The target is a bacterial acylphosphatase.

Target sequence: MKQYHIIVSGIVQGVGFRYFTLLTAKDYDIHGWVRNLVNGDVEIVAQGTEEALDHFLGKIRIGPKYSRINHVEVNTQVATEYKNFTIK

Starting minibinder sequence: HKTLAEKAEIYYMRLLDMKEDLESMLEKLKKAGNKKFAKKAKKLIKKVKKVIKEAKKIMKEGPSEEALKKLKKKLEKVSKLSVALQEEIAQ

All structures and outcomes here are computed rather than measured, with each effect judged by comparing how predicted interfaces score.

Step 1. What does Glu76→Ala + Ser82→Ala, in the binder's third helix, do to the starting design?

Result: The pair is far inferior by the score. Glu76 forms a salt bridge with target Lys65 and rests against target Tyr66; alanine keeps only the Tyr66 contact. Ser82 hydrogen-bonds to the backbone of target Gly14, which alanine merely grazes. New contacts from binder Ile10 and Arg14 do not compensate. Either polar loss could be responsible, and the starting design remains the current lead.

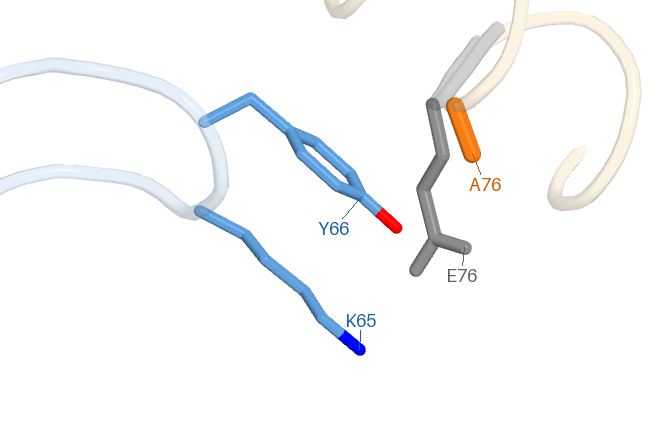
Glu76→Ala beside target Lys65 and Tyr66, with the old side chain in gray, the new one in orange and target residues in blue. Throughout, dashed lines are the polar contacts of just the one model drawn; the discussion ignores those that don't recur across predictions.

Step 2. How does Leu22→Ser, in the first helix, compare with the current lead?

Result: It is predicted to destabilize the complex severely. Leu22 lies against target Gly14, whereas serine makes no consistent contact with the target. Glycine leaves its backbone exposed, and a bulky nonpolar neighbor may cover it better than a small polar one. Leucine may also support the binder's own fold, and it stays.

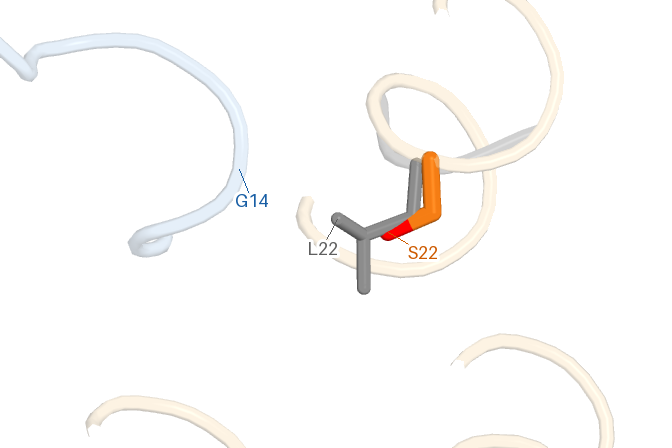
Leu22→Ser with target Gly14.

Step 3. What follows from Asp17→Ser, also in the first helix?

Result: By the score, this design is greatly inferior. Binder Asp17 nestles against target Gly16, Arg18 and Tyr19, hydrogen-bonds to the backbone of Phe17 and Arg18, and forms a salt bridge with Arg18. Serine only brushes this site. Backbone NH groups at the start of a helix, next to an arginine, make a natural home for a carboxylate, which probably explains the loss. Aspartate is kept.

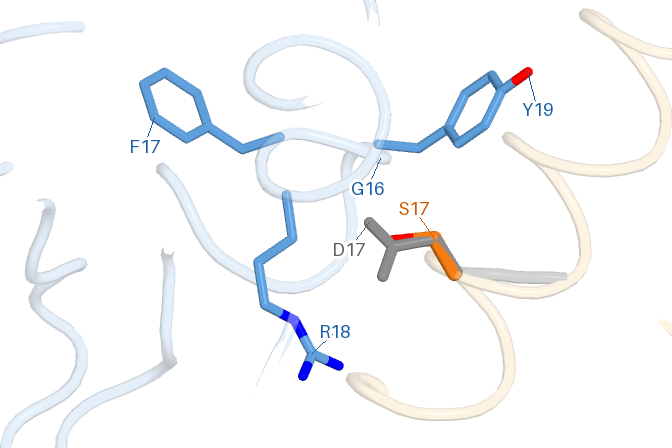
Asp17→Ser with target Gly16, Phe17, Arg18 and Tyr19.

Step 4. What happens with Ser79→Tyr in the third helix?

Result: A large destabilization is predicted. Ser79 sits against target Tyr66, and tyrosine keeps that contact while reaching target Val15. However, binder Met18 loses touch with Val15, and binder Gln86 with target Ile11. The ring may crowd a tight space and displace its neighbors, so the substitution is dropped.

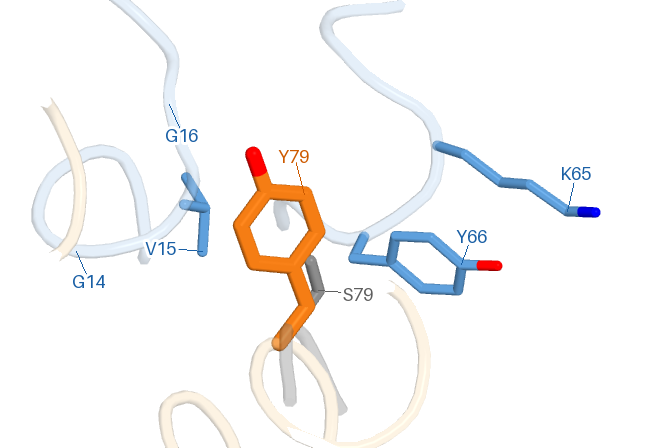
Ser79→Tyr with target Gly14, Val15, Gly16, Lys65 and Tyr66.

Step 5. How does the third helix respond to Glu76→Asp + Lys80→Met?

Result: The pair is superior by the score and becomes the current lead. Asp76 preserves the salt bridge to target Lys65, and both positions still touch target Tyr66. Binder Val83 now meets Tyr66 too, and binder Arg14 meets target Tyr19, although binder Met18 leaves target Val15 and binder Lys72 comes near the like-charged Lys65. Methionine plausibly suits the aromatic ring better than lysine, but neither substitution is tested alone.

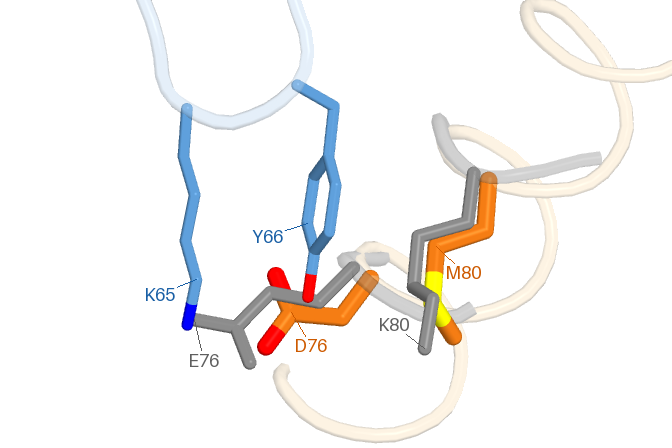
Glu76→Asp + Lys80→Met with target Lys65 and Tyr66.

Step 6. What comes of Met18→Asp + Gln86→Phe, in the first and third helices respectively?

Result: The design is far inferior by the score, and its placement on the target is too uncertain to read new contacts. In the current lead, Met18 touches target Gly14, while Gln86 lies against target Ile11 and hydrogen-bonds to the backbone of target Gln13. Burying a charge could be costly, as could losing that bond. The pair is discarded.

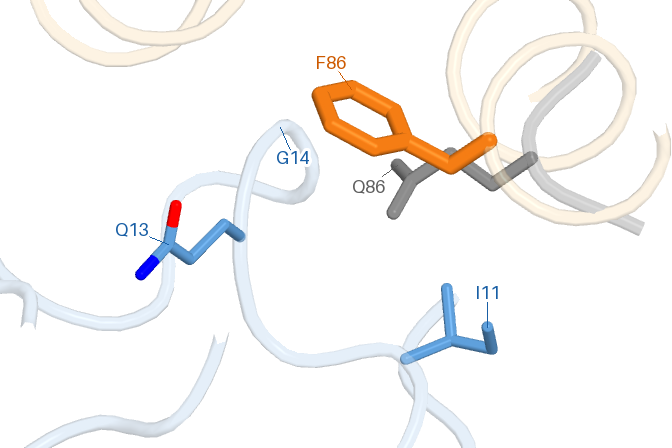
Gln86→Phe with target Ile11, Gln13 and Gly14.

Step 7. What is the effect of Met13→Tyr in the first helix?

Result: Predicted stability is essentially unchanged. Methionine and tyrosine both lean on target Tyr19, and the new ring finds no further partner. Either large side chain seems adequate, and Met13 stays.

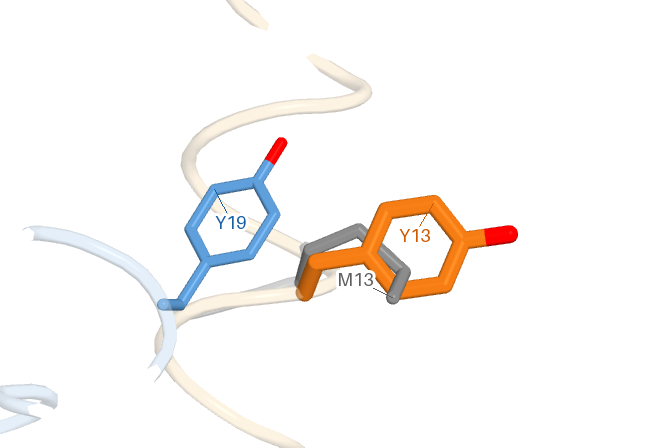
Met13→Tyr with target Tyr19.

Step 8. How does Arg14→Asp + Asp21→Ile fare in the same helix?

Result: Together they are predicted to destabilize the complex. Binder Arg14 hydrogen-bonds to the backbone of target Val15 and touches Tyr19; aspartate only skims Gly16 and Tyr19. Binder Ile21 still touches target Gln13 and Gly14, but lacks Asp21's salt bridge to Arg18 and its hydrogen bonds to Asn36 and the Gly14 backbone. Binder Asp17 also trades bonds to the target's Phe17 and Arg18 backbone for bonds to Gly14 and Val15. Disruption of this polar network is a likely cause, and neither substitution is kept.

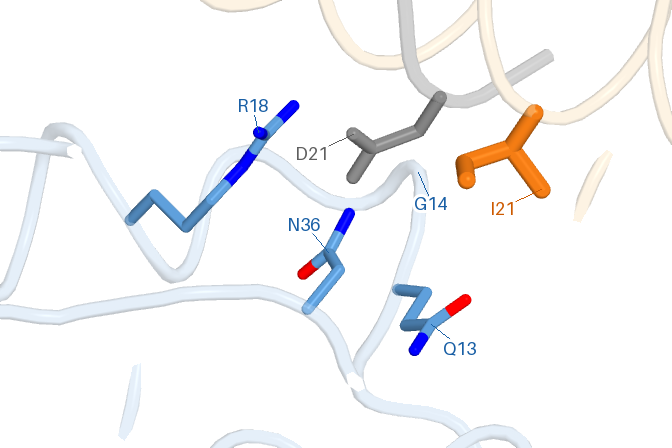
Asp21→Ile with target Gln13, Gly14, Arg18 and Asn36.

Step 9. Where does Asp17→Glu + Gln86→Gly leave the design?

Result: It is inferior by the score, so the current lead stands. Binder Glu17 retains the salt bridge to target Arg18 and bonds to the backbone of Phe17, Arg18 and Tyr19, although binder positions 14 and 17 no longer rest against Tyr19. Binder Gly86 loses the bond to target Gln13 and scarcely reaches Ile11. Glycine also tends to weaken helices, making it a plausible culprit, though the effects cannot be separated.

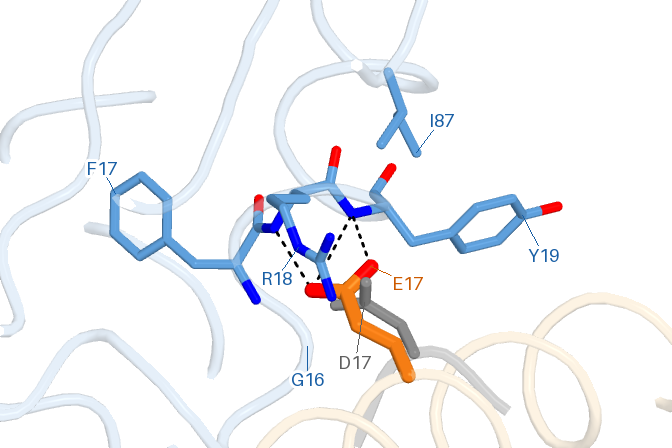
Asp17→Glu with target Gly16, Phe17, Arg18, Tyr19 and Ile87.

Step 10. What does Gln86→Asn do by itself?

Result: The predicted destabilization is large. Asparagine still touches target Ile11 but misses the hydrogen bond to the Gln13 backbone. Binder Arg14 and Asp17 also lose contact with target Tyr19, and binder Val83 with target Arg68. The amide is the same but the side chain is one carbon shorter, suggesting that reach matters. Glutamine stays.

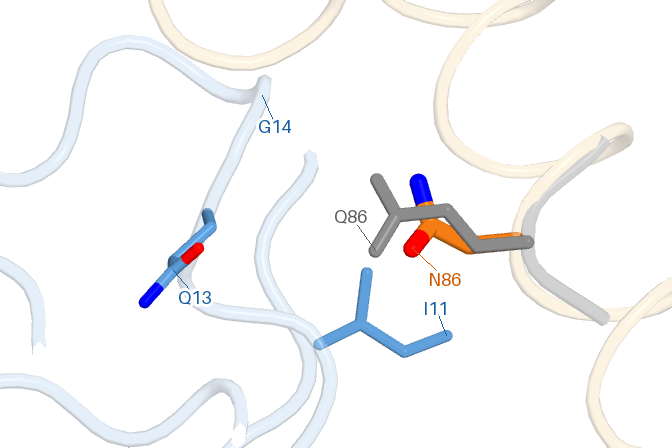
Gln86→Asn with target Ile11, Gln13 and Gly14.

Step 11. What about Arg14→Ile in the first helix?

Result: This substitution is predicted to stabilize the complex, and it joins Asp76 and Met80 in the current lead. Isoleucine keeps the contact with target Tyr19 but gives up arginine's hydrogen bond to the Val15 backbone, and binder Asp17 loses its bond to target Phe17. The lost bonds do not explain a gain. Perhaps a nonpolar side chain sits more comfortably beside the ring than a flexible, charged one.

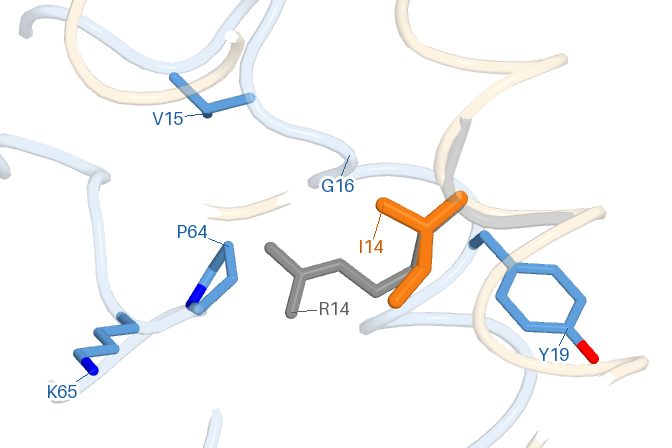
Arg14→Ile with target Val15, Gly16, Tyr19, Pro64 and Lys65.

Step 12. How does Met13→Tyr + Glu87→Ile compare with the current lead?

Result: The two designs are about level by the score. Binder Tyr13 takes over methionine's contact with target Tyr19. Near the end of the third helix, Ile87 keeps Glu87's contact with target Ile11 but cannot form its salt bridge to Arg68. That bridge may matter little, unless the substitutions offset each other. Neither is adopted.

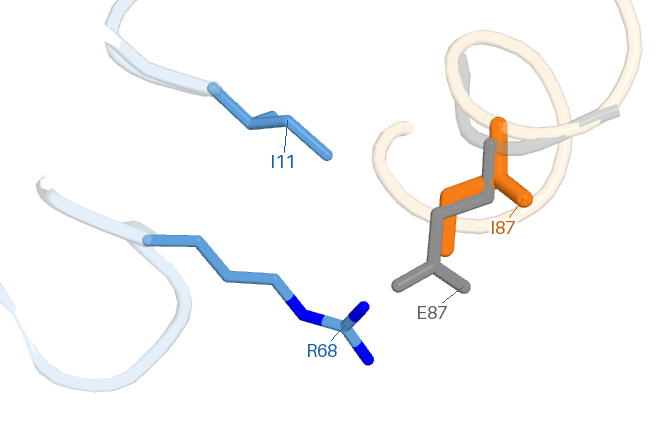
Glu87→Ile with target Ile11 and Arg68.

Step 13. What does Met13→Tyr do alone, now that the binder carries Ile14?

Result: The score shows no real difference. Tyrosine again replaces methionine against target Tyr19, which suggests that it masks no substantial cost of Ile87 in the previous step. Met13 remains.

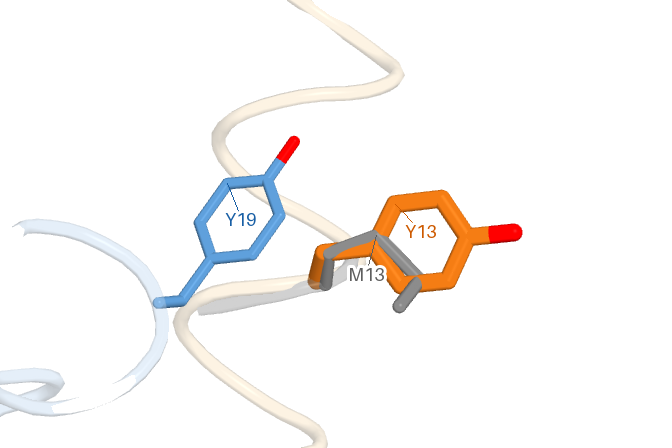
Met13→Tyr beside target Tyr19.

Step 14. And what of Glu87→Gln?

Result: It is predicted neither to stabilize nor to destabilize the complex appreciably. Glutamine keeps the contact with target Ile11 and loses the salt bridge to Arg68. As with isoleucine, the charge appears dispensable, perhaps because water competes for an ion pair near the interface's edge. Glu87 is retained.

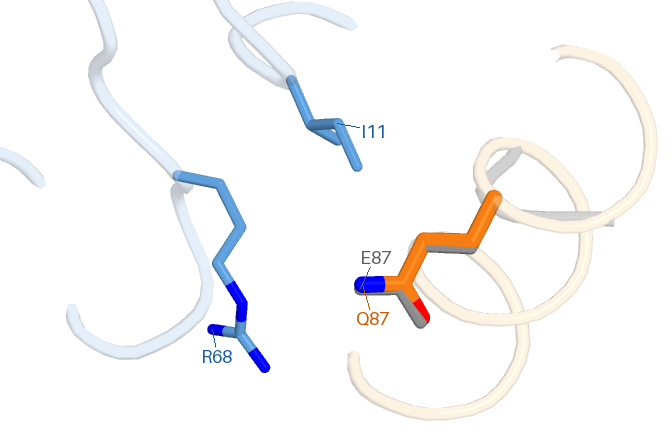
Glu87→Gln with target Ile11 and Arg68.

Step 15. How does Gln86→Asn behave alongside binder Ile14?

Result: It is inferior by the score, though less drastically than before. Asparagine again touches target Ile11 without bonding to the Gln13 backbone, and binder Val83 again loses target Arg68. The repetition supports the inference that glutamine's length is useful, and it stays.

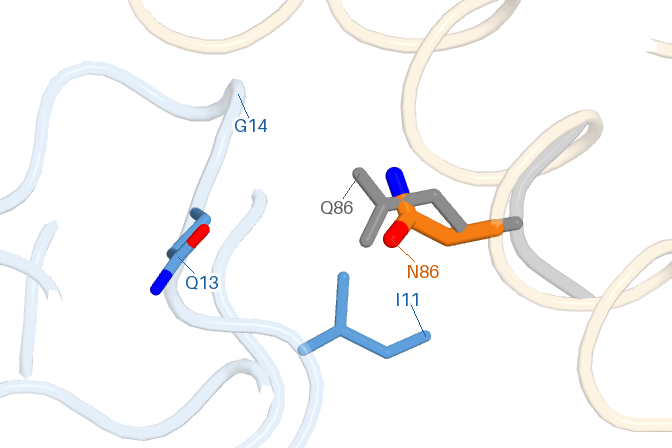
Gln86→Asn beside target Ile11, Gln13 and Gly14.

Step 16. What does Asp17→Gln bring to the first helix?

Result: The complex is predicted to be destabilized. Glutamine touches target Arg18 and Tyr19 and hydrogen-bonds to the Tyr19 backbone, but loses aspartate's Gly16 contact and Arg18 salt bridge. With serine also inferior, negative charge seems important here. Asp17 is kept.

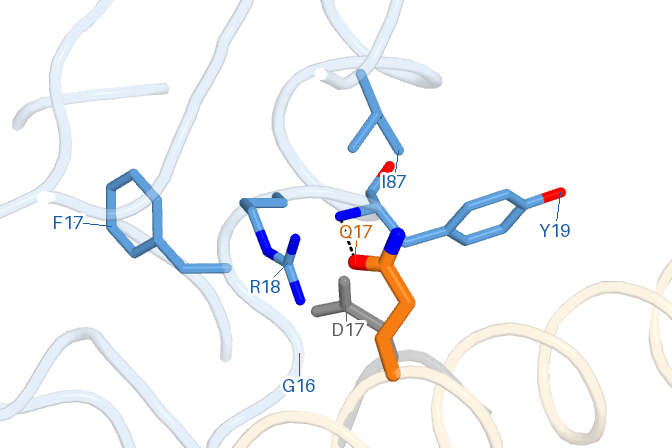
Asp17→Gln with target Gly16, Phe17, Arg18, Tyr19 and Ile87.

Step 17. What is the outcome of Ile14→Met?

Result: By the score, it is roughly a tie. Both side chains rest against target Tyr19, so this binder position appears to value nonpolar character over exact shape. Isoleucine remains in the current lead.

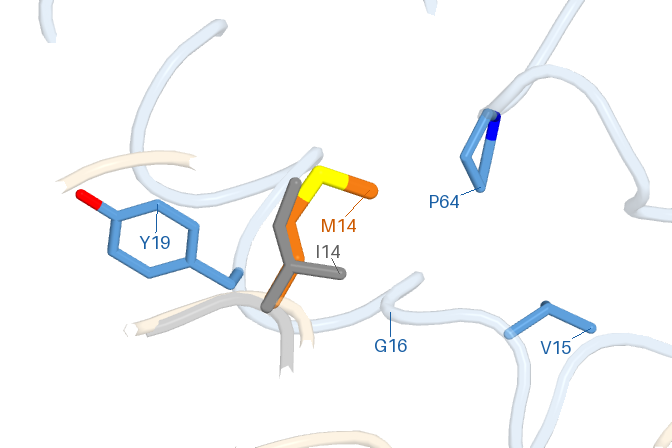
Ile14→Met with target Val15, Gly16, Tyr19 and Pro64.

Step 18. How does Lys72→Ile, in the third helix, affect the design?

Result: Predicted stability hardly moves. Binder Lys72 lies near the like-charged target Lys65, while isoleucine makes no lasting target contact. Any repulsion is probably weak, since flexible lysines can turn toward water. The substitution is not carried forward.

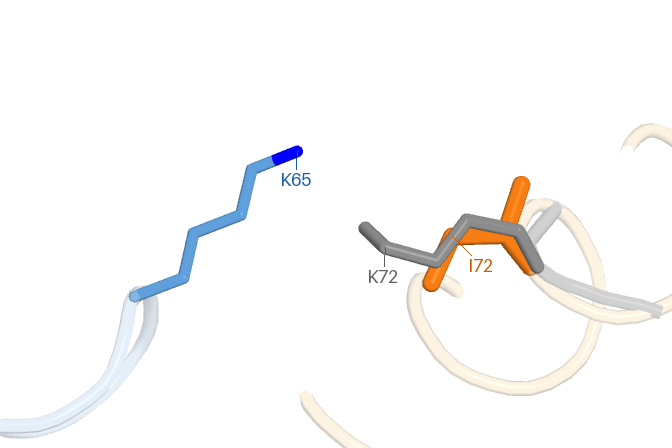
Lys72→Ile with target Lys65.

Step 19. What happens with Asp21→Lys + Val83→Arg, in the first and third helices?

Result: The pair is predicted to destabilize the complex and is set aside. Binder Lys21 touches target Gln13 and Gly14 and hydrogen-bonds to Gln13, but loses aspartate's links to Arg18, Asn36 and the Gly14 backbone. Binder Arg83 trades valine's contacts with target Ile11, Tyr66 and Arg68 for a bond to the Ser67 backbone, and brings its charge close to Arg68. Binder Asp17 shifts toward target Gly14 and Val15, while binder Ile14 and Met18 lose their contacts. Both substitutions add positive charge near target arginines, so either could be responsible.

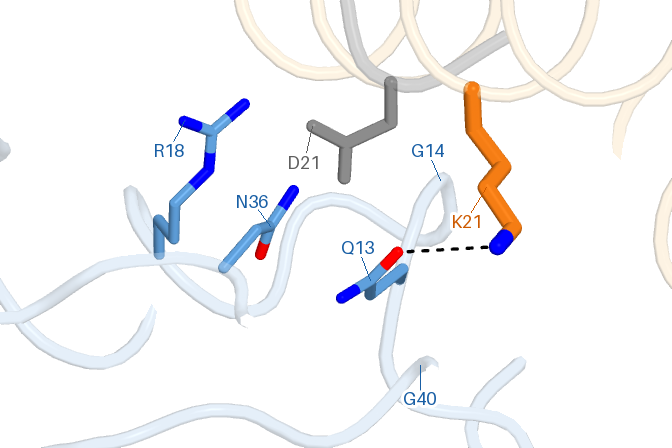
Asp21→Lys with target Gln13, Gly14, Arg18, Asn36 and Gly40.

The best design overall carries Arg14→Ile + Glu76→Asp + Lys80→Met. It is superior to the starting design by the score, and its interface is predicted with confidence.

Final sequence: HKTLAEKAEIYYMILLDMKEDLESMLEKLKKAGNKKFAKKAKKLIKKVKKVIKEAKKIMKEGPSEEALKKLKKKLDKVSMLSVALQEEIAQ

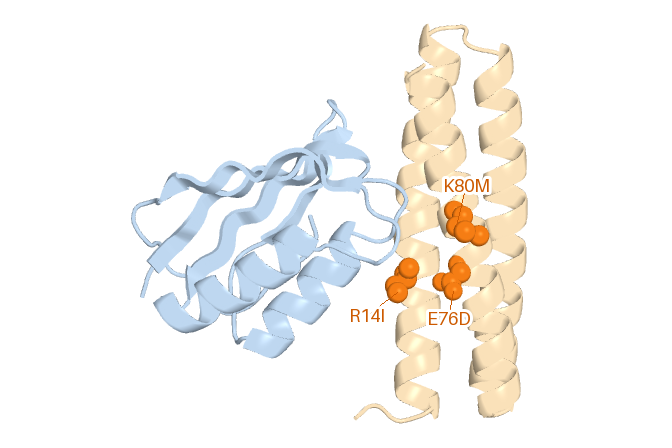
The whole final complex, with the target in pale blue, the binder in pale orange and the side chains that differ from the start as orange spheres.

What, then, does this target want from a binder? In the first helix, the predictions favor aspartate at position 17, facing target Arg18. They also favor Asp21, which links the target's Arg18, Asn36 and Gly14, although it is only ever replaced as part of a pair. Target Tyr19 is best met by nonpolar or aromatic side chains: isoleucine or methionine at binder position 14, and methionine or tyrosine at 13. Leucine is preferred to serine at 22.

In the third helix, the predictions favor glutamine at 86, long enough to reach the target's Gln13 backbone, and a small residue at 79. Asp76 with Met80 suits target Lys65 and Tyr66. Binder Ser82, Val83 and Met18 appear worth keeping, on the weaker evidence of paired substitutions, while positions 72 and 87 are tolerant. The changes to avoid are removing the charge at 17, shortening 86, putting a bulky ring at 79 and, more tentatively, adding positive charge near the target's Arg18 and Arg68.